Designing a minibinder against a HigA antidote protein

Our target is an addiction module antidote protein of the HigA family, from Azospirillaceae. Its sequence, which may be one domain of the protein, is: MIIRREELEAVHPNLSDIVDATAAPFAPIHPGEILREEFLEPKGISAYRLAKDIGVPLTRITAILEGKRAITADTALRLSRYFRMSEGFWANLQAHHDIEVAKRALGDRLDTEVKALEAA

The site spans helices and loops, with a hydrophobic patch bordered by several glutamates. Every structure we discuss, and every effect on binding, is a computational prediction and not a measurement.

We begin with this 82-residue minibinder: MLTAEEFAKLFLKEMKKKKPKNLRAFFEELAKKYRVELKSRIFIRADGLLFILQVLPDGEAELDVFDSGGKDPPTITVRPLN

This is the structural model for those sequences.
């Protein structure tokens, strides 16, 4: 299922905004935390069972759950199918985490180093 | 003053009722009105969406929304921010 662009923009309009480090001092949410706490634990699914059922190595699953490994597109599609979620769900969570990490690393350099393209 | 769980239930109910065009502004207004003091991260799964609500130490609120799909019954989970 694809969320409408209008609906997504209305909910998260400042995805491209620079986060003020003094205004938002919280850790980015790793999708492995969501996978563990909101999906595996409530359903009683072990990392071993998950890895077996979606056809990926156990060590990949454990690293994801520990927040040490990104969810790649292949794993994201397998997870979305397994949990009957929209196919972009896990990839979008990963992309959001990566953007938040990058925003914190860039600070105000994004605004000072990159000028927005002028509309034609 | 509401607990984080009570606030999450109120937010979900009011959001469905009023269907605000700007959910972030709507969330911020509700968070100020009801004084959600605890540093909390709230996960709401409902209507094929995952909402992640956070109230920061300085009193500011953050909202993230993801298209989750699925038809599971609505859930609310509260996690403290340390």

The binder lays the face of a sheet against the site. Its F43, L50 and I52 cover the target's I29, I34 and F89, while its F66 nestles among F89, N92, L93 and H96. Binder R41 and R79 pair with target glutamates, R45 rests on target F39, and a loop at binder S68 hydrogen bonds to target S86. We compare each variant with the best design so far, the incumbent.

Changing L to F at position 56 and R to H at position 79 leaves the binder's predicted hold on the target looser. Binder L56 lay against target F26, and R79 made salt bridges to E37 and E38. The variant has no reliable pose. Histidine is shorter than arginine and mostly uncharged, so lost salt bridges are a plausible cause, though the bulkier phenylalanine could also matter.

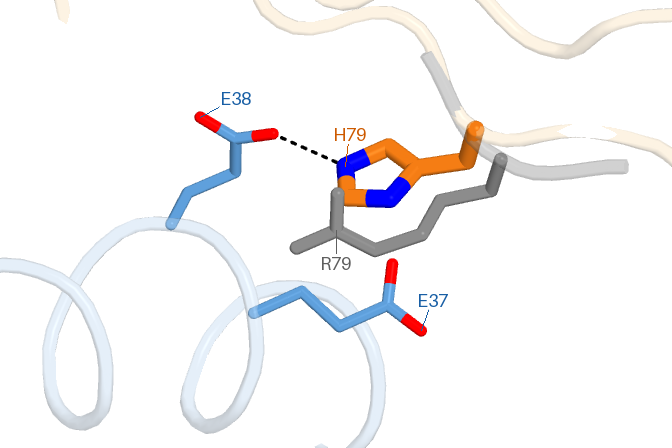
R to H at position 79 beside target E37 and E38, with the old side chain gray, the new one orange and target residues blue. Dashes in these pictures mark polar contacts in a single prediction; a bond that most other predictions lack is treated as absent in the text.

When we introduce F to R at position 43, L to V at 63 and G to P at 69, the modelled complex is weaker. Binder F43 covered target I34 and E38, G69 grazed the loop from R84 to S86, and L63 had no lasting contact. No placement is convincing now. A charge beside I34 or a proline in the loop could each be responsible.

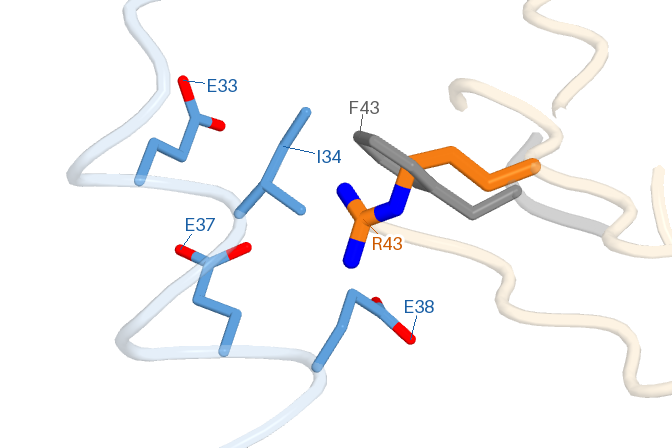
F to R at position 43, laid onto the earlier pose, with target E33, I34, E37 and E38.

Against the incumbent, the variant with D to S at position 67 and S to V at 68 ranks lower for predicted binding. Both original residues used their backbones to hydrogen bond with target S86, and S68 also touched F89. The new pose is uncertain, but branched valine may distort a loop that has to sit close to the target.

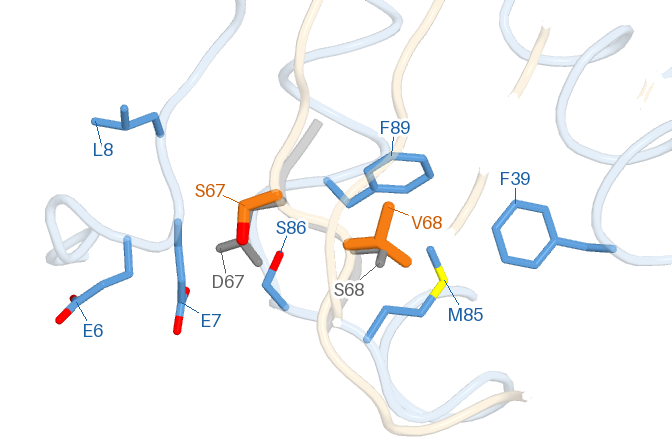
S to V at position 68 and D to S at 67, with target residues including M85, S86 and F89.

Should we adopt S to Y at position 68, G to M at 69 and T to K at 77, we expect the target to be held more weakly. Two small residues near target S86 become large, and the threonine that hydrogen bonded to target E38 is gone. With no dependable pose, crowding in the loop is only one possible explanation.

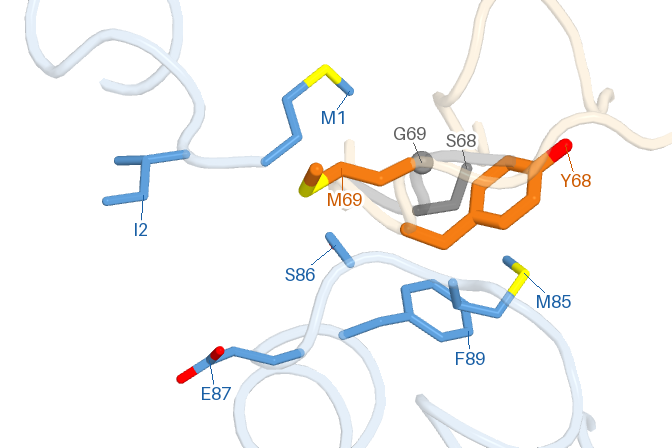
S to Y at position 68 and G to M at 69, laid onto the earlier pose, near target M85, S86 and F89.

G to D at position 70 probably improves binding, by prediction, and we have a new incumbent. The glycine brushed target R84, and the aspartate brushes both R84 and M85, without a salt bridge. The binder shifts: its R41 gains target F26 but loses its salt bridge to E33, and its R45 gains E38. Such light contact at position 70 explains little, though replacing glycine may steady the loop.

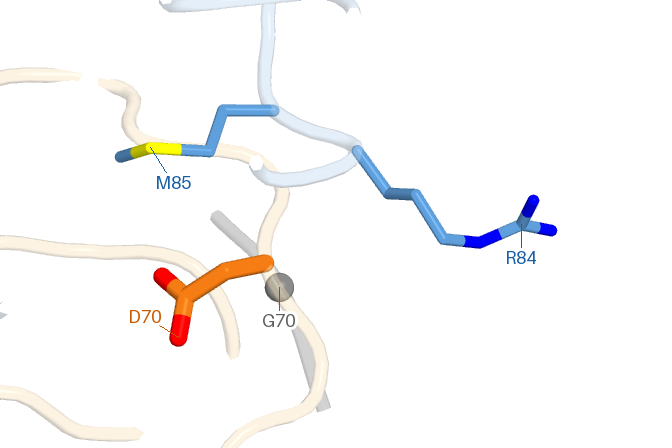
G to D at position 70, with target R84 and M85.

Applied to this incumbent, F to T at position 66, S to T at 68 and G to V at 69 strongly disfavor binding in the model. Binder F66 lay against target F89, N92, L93 and H96, while S68 and G69 hydrogen bonded to S86. No credible pose remains. Threonine cannot cover what the ring did, and branching may strain the loop, but we cannot separate these effects.

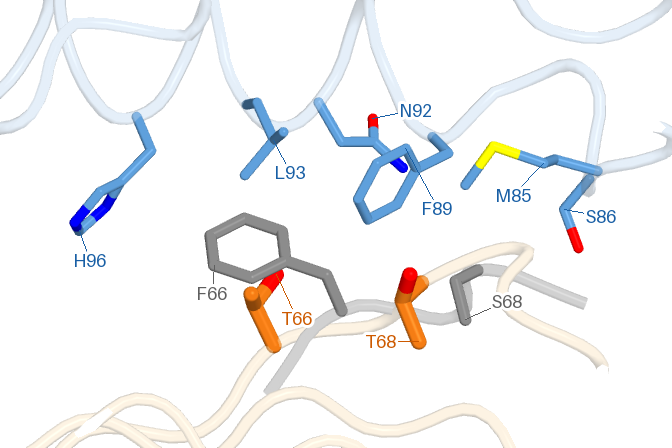
F to T at position 66 and S to T at 68, laid onto the earlier pose, with target S86, F89, N92, L93 and H96.

L to A at position 38, A to V at 46 and D back to G at 70 leave the computed grip looser. Binder positions 38 and 46 make no stable target contact before or after. Position 70 loses its touch on target M85, and binder R41 and R45 give up their recent gains. This fits a benefit from aspartate over glycine, although the other changes may contribute.

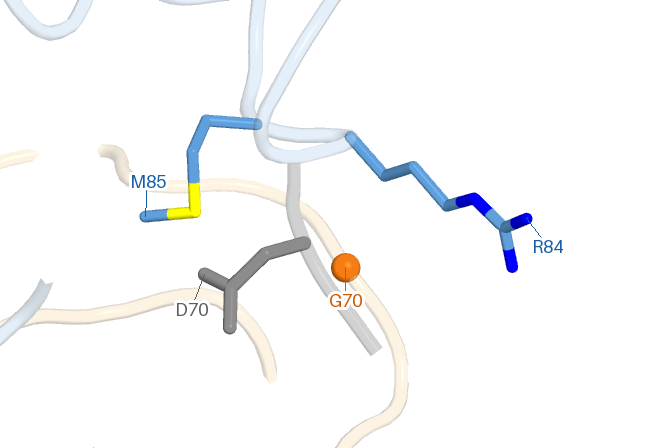
D to G at position 70, with target R84 and M85.

With R to F at position 45, P to L at 57 and R to N at 79, the predicted complex is much weaker. Binder R45 lay across target E38 and F39 and hydrogen bonded to the E38 backbone, P57 touched P25, and R79 paired with E37. The binder no longer docks convincingly. Removing two arginines beside an acidic helix is a likely cost.

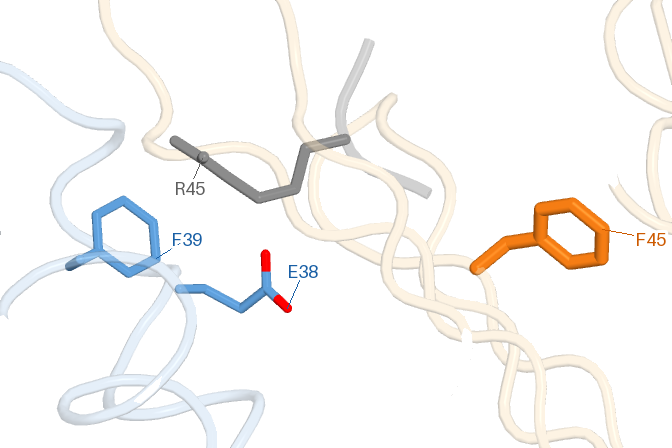
R to F at position 45, laid onto the earlier pose, with target E38 and F39.

The variant with T to S at position 77 ranks about level with the incumbent for predicted binding. The pose moves, but serine keeps threonine's hydrogen bond to target E38, which suggests the methyl group is dispensable. We keep the threonine.

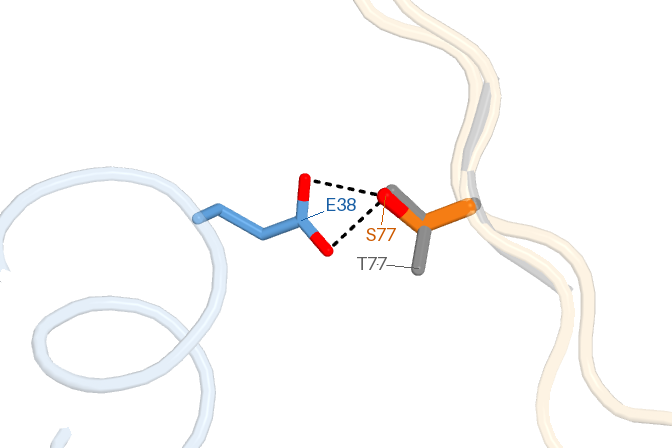
T to S at position 77 beside target E38, with the old binder laid onto the new pose.

If we adopt L to A at position 38 and D to S at 70, the target should be held about equally tightly in the model. Binder position 38 still has no regular contact, while serine rests against target M85, which aspartate only grazed. Position 70 therefore seems not to need a negative charge. Neither change is carried forward.

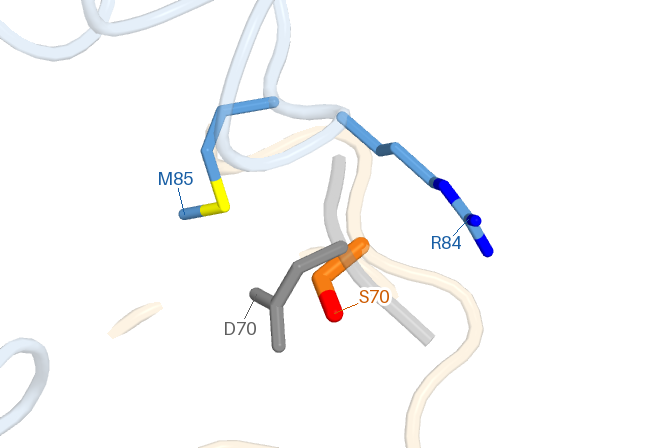
D to S at position 70, with target R84 and M85.

R to I at position 45 is predicted to impair binding severely. The arginine reached along target E38 and F39 and donated a hydrogen bond to the E38 backbone, whereas the isoleucine variant has no trustworthy pose. This change stands alone, so we can pin the loss on position 45. Presumably a short hydrophobic side chain supplies neither the reach nor the polar tip.

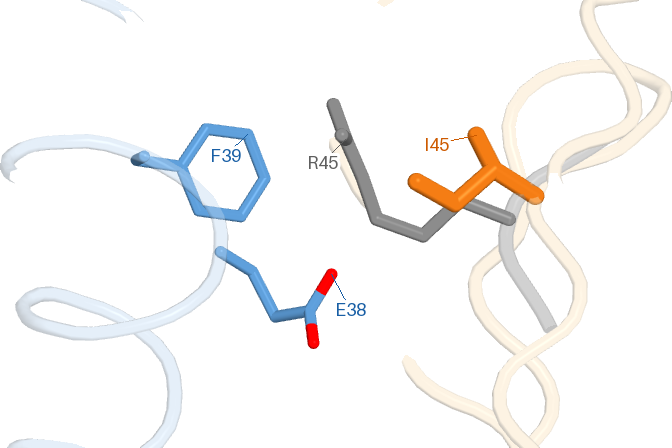
R to I at position 45, laid onto the earlier pose, with target E38 and F39.

Together, F to Y at position 43, E to K at 60 and E to K at 62 favor computed binding, and this becomes the incumbent. Binder F43 touched target I29 and I34. In the shifted pose, tyrosine covers I34 and E38 and hydrogen bonds to E33. Binder E62 sat near the like charge of target E100, whereas lysine forms a salt bridge with it and leans on F26. K60 only skims F26. Turning repulsion into attraction is an appealing explanation, but the credit belongs to the set.

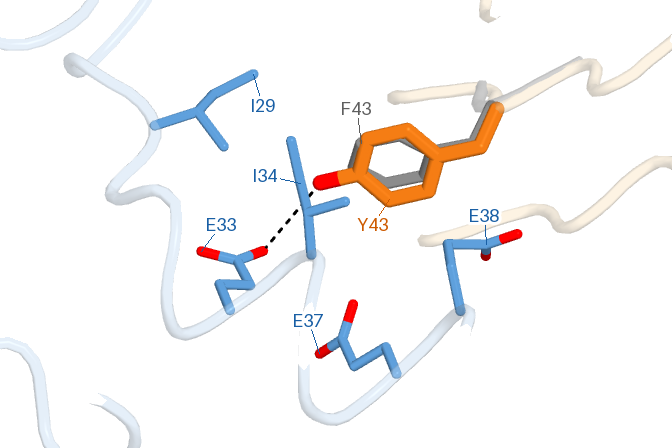
F to Y at position 43 with target I29, E33, I34, E37 and E38, the old binder laid onto the new pose.

L to A at position 56 and A to G at 61 leave the predicted hold tighter, and we carry both forward. Leucine pressed on target F26, while alanine hardly reaches it, and position 61 stays in faint contact. As the binder resettles, its K39 and L81 meet F26, and its Y43 loses the bond to E33. Smaller side chains may make room for other residues to reach the ring.

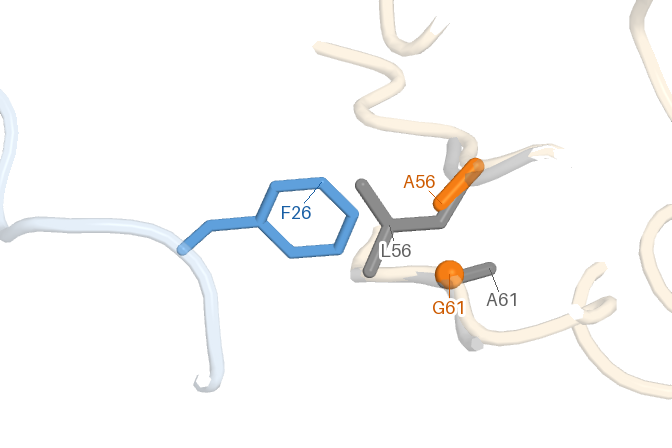
L to A at position 56 and A to G at 61 beside target F26, with the old binder laid onto the new pose.

When I to R at position 52 is introduced, the modelled complex is far weaker. Arginine still touches target I29, as isoleucine did, but the binder moves. Its F66 loses target N92, and its D64 stops resting on H96 and comes near the like charge of E100. We infer that a long, charged side chain fits badly in this hydrophobic part of the interface.

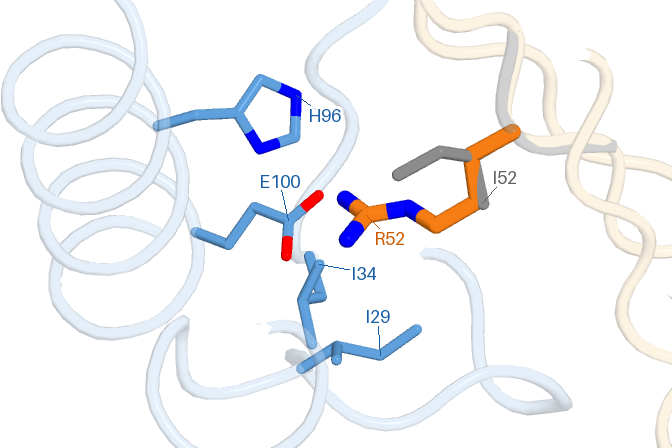
I to R at position 52 with target I29, I34, H96 and E100, the old binder laid onto the new pose.

The variant with N to I at position 22 and R to T at 24 ranks about equally with the incumbent for computed binding. Neither binder position holds a contact with the target before or after, which may explain the indifference. The incumbent stays.

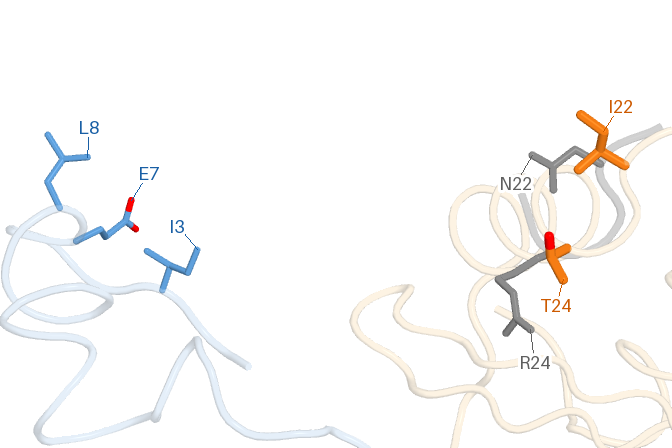
N to I at position 22 and R to T at 24, with target I3, E7 and L8.

Should we adopt N to Y at position 22, the target is predicted to be held more weakly. Asparagine made no sustained contact, while tyrosine reaches target H12. The pose shifts, and binder K39 loses target F26, although A56 gains it and Y43 regains its bond to E33. These contacts do not clearly explain the loss, and they remind us that an extra contact need not help.

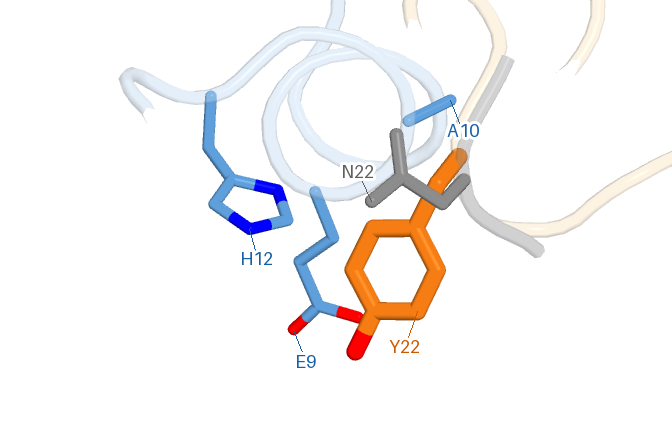
N to Y at position 22 with target E9, A10 and H12, the old binder laid onto the new pose.

G to Y at position 61 with S to A at 68 probably impairs binding, according to the prediction. Tyrosine, for all its size, only brushes target F26, as glycine did. Alanine keeps the contact with F89 and the backbone-to-backbone bond with S86, but a further bond to S86 disappears. Binder R41 and R45 gain salt bridges, while K39 loses F26 and F66 loses N92. Either change could have caused the shift.

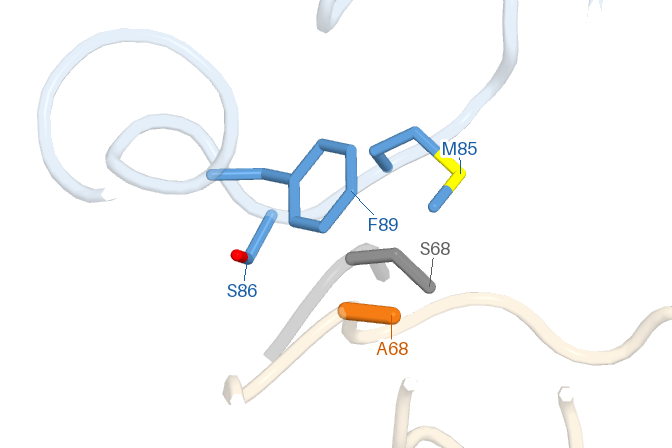
S to A at position 68 with target M85, S86 and F89, the old binder laid onto the new pose.

The best design overall thus carries Y43, A56, K60, G61, K62 and D70. Its predicted binding is far better than that of the start, and its interface is modelled with confidence. Here is its sequence: MLTAEEFAKLFLKEMKKKKPKNLRAFFEELAKKYRVELKSRIYIRADGLLFILQVAPDGKGKLDVFDSGDKDPPTITVRPLN

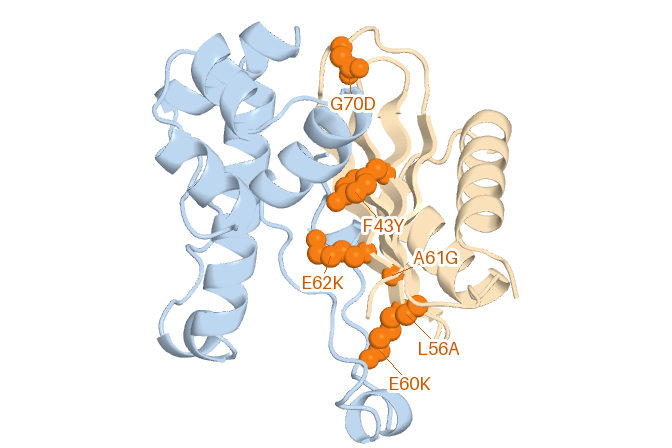
The final complex, with the target pale blue, the binder pale orange and side chains that differ from the start as orange spheres.

So what does this target want? The predictions favor a hydrophobic center, with binder L50, I52 and F66 over target I29, I34, F89 and L93, and D64 hydrogen bonding to H96 alongside. Around it they favor partners for the glutamates: binder R41 for E33, R79 for E37, K62 for E100, and threonine or serine at 77 for E38. Binder Y43 serves both regions, covering I34 and, in the final pose, hydrogen bonding to E37. Binder R45 should stay against target F39.

They also favor small residues at binder positions 56 and 61 near target F26, serine and glycine at 68 and 69 against S86, and aspartate or serine at 70. The clearest things to avoid, each tested alone, are arginine at 52, isoleucine at 45 and, less severely, tyrosine at 22. On the weaker evidence of combined changes, we would also avoid adding bulk at 68 and 69, removing the ring at 66 or giving up the arginine at 79.